Designing a nanobody against a Lactococcus lactis acyltransferase

This site asks a binder to cover a patch of small and greasy side chains while also satisfying the polar groups around it: exposed strand backbone, amides and charges of both signs. The target is an acyltransferase from Lactococcus lactis, possibly just one domain of it, and the binder is a nanobody. Every structure and outcome here is a computed prediction, untested by experiment.

Target sequence: MGEDNLWSTGIVIRASDGHQIFDNKSGRLKNKSRPIVIGNHVWVGANATILKGSVIANDSIVGNSAVVAKEFQESNVAIAGNPGKVVGQDISWLRVLII

Starting nanobody: QVQLVESGGGLVQPGGSLRLSCAASGSGSLIINMGWYRQAPGEQRESVASMTRRGVTDYADSVKGRFTISRDNAKNTVALQMNSLKPEDTAVYYCHAYAINEEGLLEYWGQGTQVTVSS

The two are predicted to dock like this:
Amino acid sequence: MGEDNLWSTGIVIRASDGHQIFDNKSGRLKNKSRPIVIGNHVWVGANATILKGSVIANDSIVGNSAVVAKEFQESNVAIAGNPGKVVGQDISWLRVLII
Amino acid sequence: QVQLVESGGGLVQPGGSLRLSCAASGSGSLIINMGWYRQAPGEQRESVASMTRRGVTDYADSVKGRFTISRDNAKNTVALQMNSLKPEDTAVYYCHAYAINEEGLLEYWGQGTQVTVSS
């Protein structure tokens, strides 16, 4: 986890699925744990869910109630929806409430 | 608080065209994405088209090549040009926006405008 992140309430972070799923045809495990990587200065909105294998690069915003389930390598993006996608680019934010 | 006001719906014959417009207003919010969803009777609401501030567009497969989303740079508005309209395009069309404010990154919806494609 990076520095200077802003965490709202009700956030769920899951690096694993909590149970195993196998492909009967191949015998392979289908739902391995995968690390979650969150950069510096990331604002995670209320009730967002961040799932295994997710990457959120520096200076980005995760929308309220978003479900992040993939790698977002671009910095300064807005990520929203279920499943999460880039809904805006070239975004910056500051902790200061009033300007 | 973001308010979205749609206009431009109506009744049109198959093969015809309509242009929807949506104006966004509200203080304290940065509008980062605007677009259109639609809902036909008995169906779930579906995304039609969206555009980011950078101009990156996303279209539903069912409307590609027929619908075009655009922005009016002067007025914080988005428009949807709908050509070659089909009866299956009949729906209520909703303006949609993602905006950032003190509460976070949130969605906003308009009241909806009816589009009817019928002989």

Numbering runs sequentially along each chain rather than following an antibody scheme. All changes are in the binder, and each variant is compared with the parent, the best design so far.

At the start, the binder's CDR3 loop lays Y98, I100 and L105 over the target's I61, G63, A78, A80, V87 and I91. CDR1 meets target V87 and I91, while CDR2 forms salt bridges with target K85 and D90.

Variant 1. L30E, Y98P and L105I are predicted to weaken binding greatly. The model cannot place this variant reliably. In the parent, L30 has no steady contact, Y98 covers target A80 and V87, and L105 rests against target I61, G63 and A78. Proline removes a ring and a backbone NH, either of which could matter.

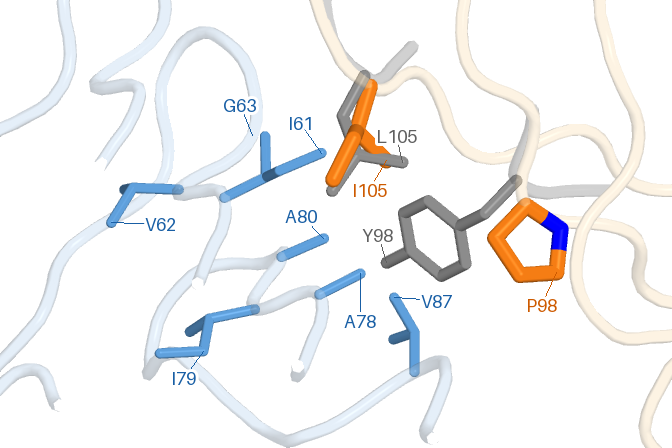
L105I and Y98P near target I61, A80 and V87, with old side chains gray, new ones orange and target residues blue. The close-ups each come from a single predicted structure, whose polar contacts are dashed; the discussion ignores those that don't recur across predictions.

Variant 2. With V56I and L105E, the design is far inferior by the score. Its position on the target is uncertain. V56 only grazes target Q89, so the likelier problem is a carboxylate replacing leucine on a nonpolar surface.

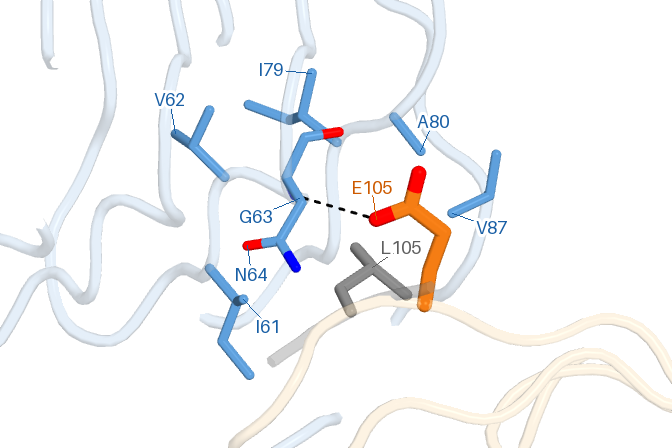
L105E beside target I61, G63 and A80.

Variant 3. L30M, T52G and Y98M are predicted to impair binding severely. No dependable complex emerges. Glycine drops the CDR2 hydroxyl that can hydrogen-bond to target Q89, and methionine trades the flat ring over target A80 and V87 for a flexible chain.

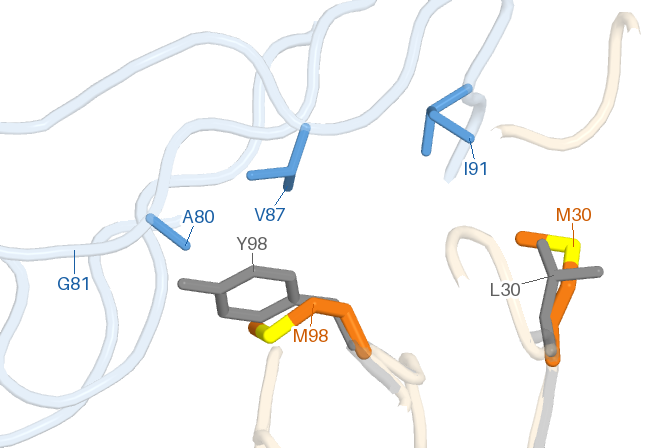
Y98M and L30M with target A80, V87 and I91.

Variant 4. The R53K, L105F variant is predicted to bind more weakly. K53 gives up an already faint contact. F105 reaches further than leucine, adding target V62, A80 and V87, but binder I100 moves from target I61 to W43, and binder E103 loses its backbone hydrogen bond to target N64. The bulkier ring may displace its neighbors.

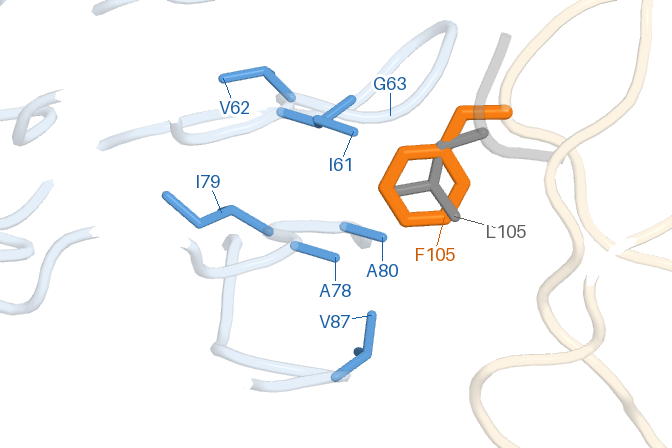
L105F among target I61, V62, A80 and V87.

Variant 5. Combining I32Y, N33D and N101R is predicted to weaken binding sharply. The model finds no convincing arrangement, leaving the cause unclear. In the parent, I32 touches target I91, N33 hydrogen-bonds to the backbone of target V87, and N101 skims target W43.

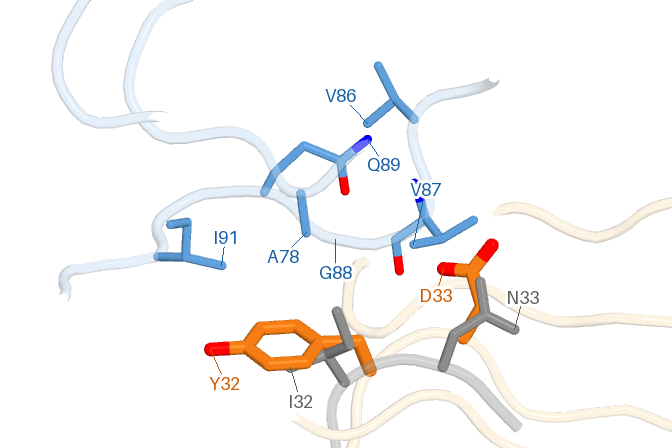
I32Y and N33D beside target V87 and I91.

Variant 6. R54E, Y98F and G104P give a design that is inferior by the score. F98 keeps tyrosine's contacts, but E54 turns the salt bridge with target D90 into a pairing of like charges. P104 meets target W43 and G45 and hydrogen-bonds to the backbone of target N64, while binder E103 and L105 lose their bonds to that residue. Repulsion and a shifted loop could both contribute.

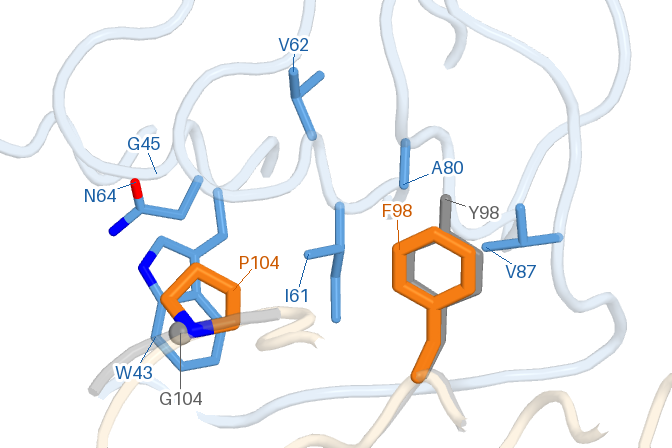
G104P and Y98F with target W43, N64, A80 and V87.

Variant 7. A large drop in binding is predicted for R53S, Y98T and L105R. The complex is too uncertain to read. R53 is marginal in the parent, so shrinking the ring at 98 and putting charge on the greasy patch at 105 are more plausible causes.

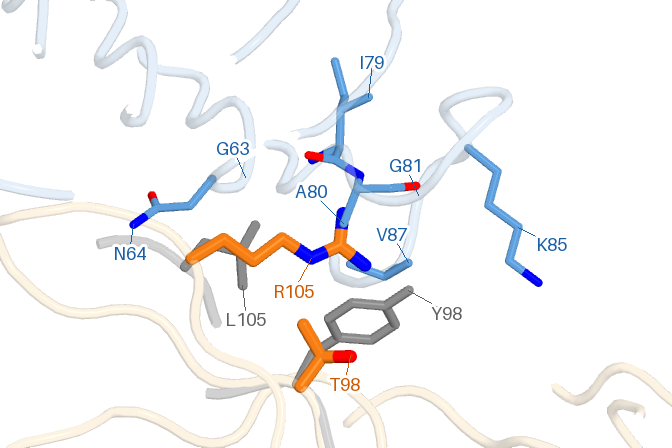
L105R and Y98T, laid onto the earlier design's pose, near target G63, A80 and V87.

Variant 8. R53G with E102R is predicted to strengthen binding, and this variant becomes the parent. The contacts explain little: G53 has no steady partner, and R102 brushes target W43, as glutamate did, along with target L97.

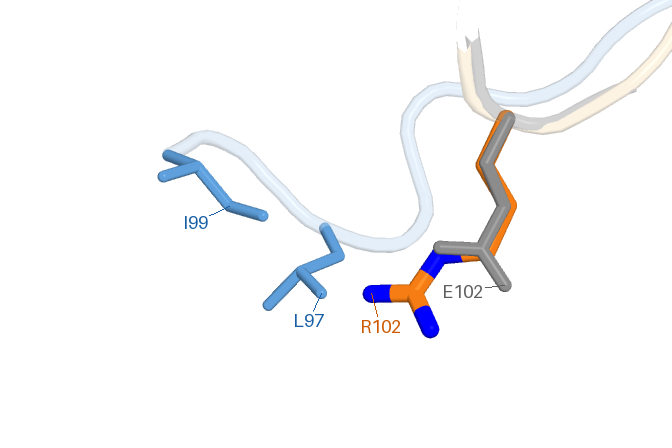
E102R near target L97 and I99.

Variant 9. Adding D58T and Y98L is predicted to impair binding badly. No trustworthy placement results. Threonine cannot keep the salt bridge from D58 to target K85, and leucine offers target A80 and V87 a smaller surface than tyrosine.

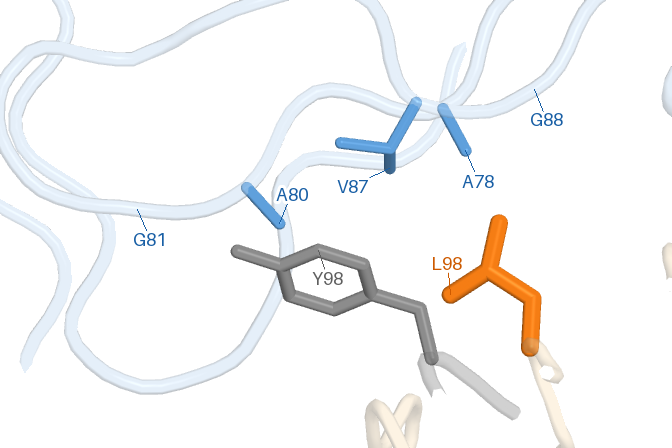
Y98L near target A80 and V87.

Variant 10. The L30D, I32M, N33E variant is predicted to bind more tightly, and it is the new parent. D30, like leucine, has no steady contact. The flexible M32 keeps target I91 and adds A78 and V87. E33 pairs backbones with target V87 and takes over the salt bridge to target K85 from binder D58. Binder L105 gains target V87, while binder I100 releases target I91. The benefit plausibly comes from positions 32 and 33, though neither is tested alone.

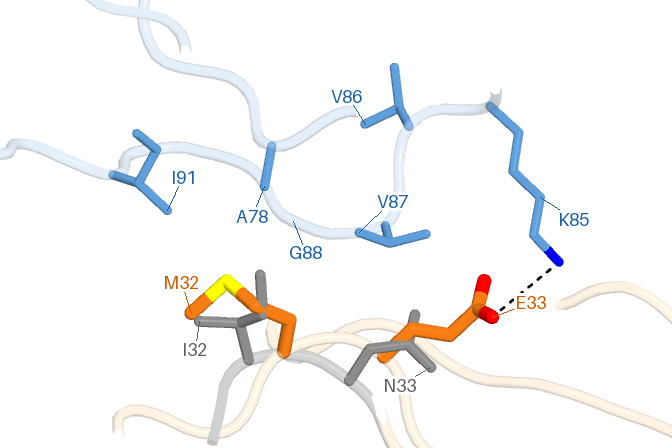
I32M and N33E with target A78, K85, V87 and I91.

Variant 11. L105K and L106M are predicted to weaken binding considerably. K105 leaves the nonpolar patch and only grazes target N64. M106 moves in over target I61, G63, A78 and A80, and binder M32 loses target I91. The loop appears to shift to keep the charge unburied.

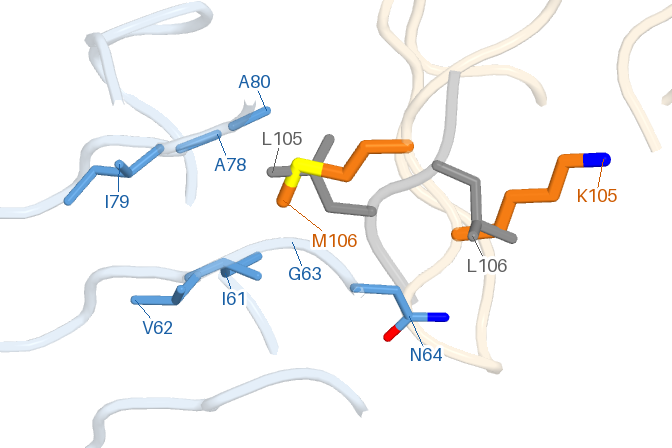
L105K and L106M near target I61, N64 and A80.

Variant 12. With R54N, I100Y and L105I, the design is much inferior by the score. N54 hydrogen-bonds to target Q89 but loses the parent's salt bridges to target E74 and D90. Y100 adds target W43, while I105 misses target A80 and V87, which leucine reaches in this parent. The lost charge pairs and coverage may outweigh the gains.

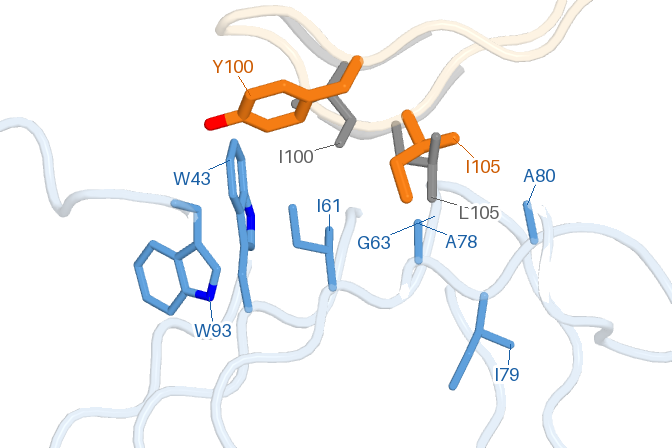
L105I and I100Y with target W43, I61 and A80.

Variant 13. The E33R, R102E, E103Y variant is predicted to bind far more weakly. R33 keeps the backbone pairing with target V87 but puts a positive charge beside target K85, a likely penalty even though binder D58 regains its bridge. E102 loses the hydrogen bond that this parent's R102 makes to the backbone of target I99, and Y103 loses the bond to target N64.

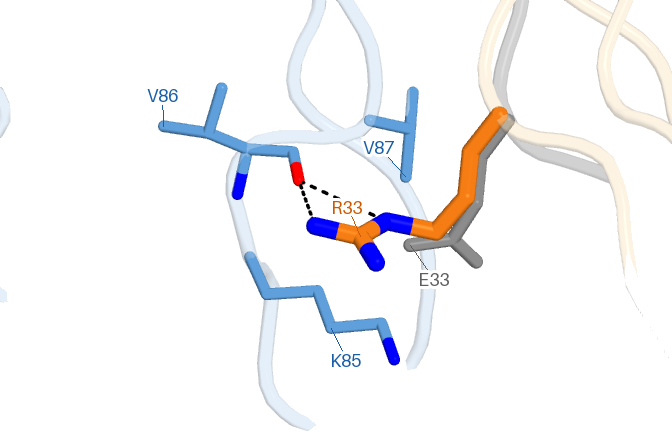
E33R beside target K85, V86 and V87.

Variant 14. E33G, T52D and L106A are predicted to impair binding heavily. G33 still pairs backbones with target V87 but has no side chain for target K85. D52 keeps the hydrogen bond to target Q89, while A106 loses target N64. CDR2 gains hydrogen bonds, which apparently do not make up for the lost contacts.

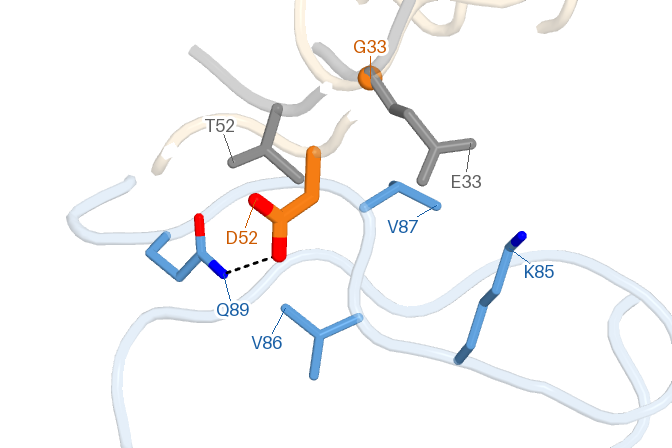
T52D and E33G near target K85, V87 and Q89.

Variant 15. For E33P with R102E, binding is predicted to weaken greatly. Proline still touches target V87, but it has no charge for target K85 and no NH for backbone pairing. Binder M32 slips off target A78 and V87, and E102 again lacks the bond to target I99.

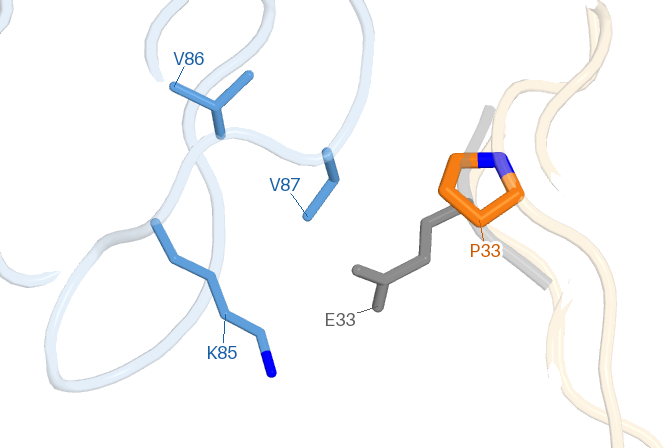
E33P beside target K85, V86 and V87.

Variant 16. Y98L, R102E and E103R make the design far inferior by the score. L98 still meets target A80 and V87, but E102 and R103 lose the hydrogen bonds to target I99 and N64. Binder E33 and T52 also lose their hydrogen bonds to target V87 and Q89, suggesting that the disturbance spreads beyond CDR3.

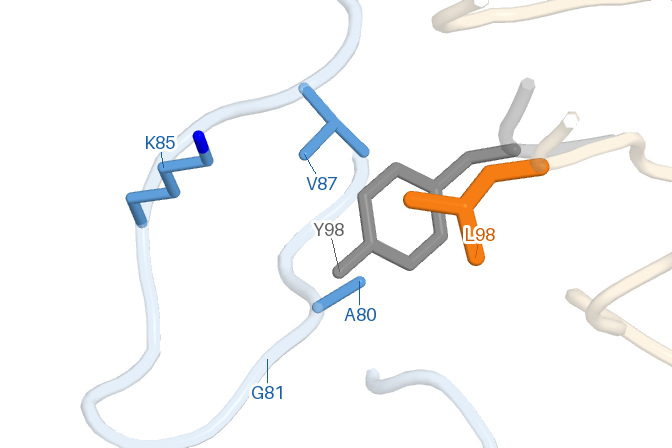
Y98L with target A80, K85 and V87.

The best design is variant 10, carrying L30D, I32M, N33E, R53G and E102R. It is far superior to the start by the score, although its modelled interface is only moderately confident.

Final nanobody: QVQLVESGGGLVQPGGSLRLSCAASGSGSDIMEMGWYRQAPGEQRESVASMTGRGVTDYADSVKGRFTISRDNAKNTVALQMNSLKPEDTAVYYCHAYAINREGLLEYWGQGTQVTVSS

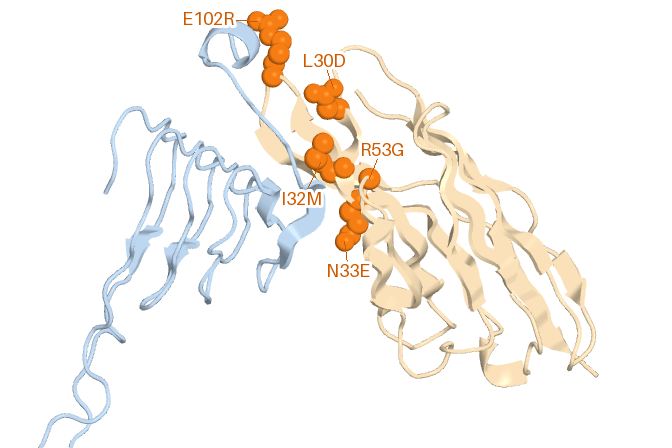
The final complex, with the target pale blue, the binder pale orange and side chains that differ from the start as orange spheres.

Because changes always come in groups, preferences at single positions are inferences. The predictions favor nonpolar cover for the target's I61, G63, A78, A80, V87 and I91, supplied by binder L105, Y98, M32 and I100. Around that core they favor matched charges: binder E33 facing target K85, and binder R54 facing target E74 and D90. Hydrogen bonds complete the fit, from binder E33 to target V87, T52 to target Q89, R102 to target I99, and E103 and L105 to target N64.

The predictions argue against charge or a different shape at binder position 105, replacing the tyrosine at 98, proline or glycine at 33, and like charges beside target K85 or D90. They also favor keeping CDR3's hydrogen bonds to target N64 over gaining extra contacts that shift the loop.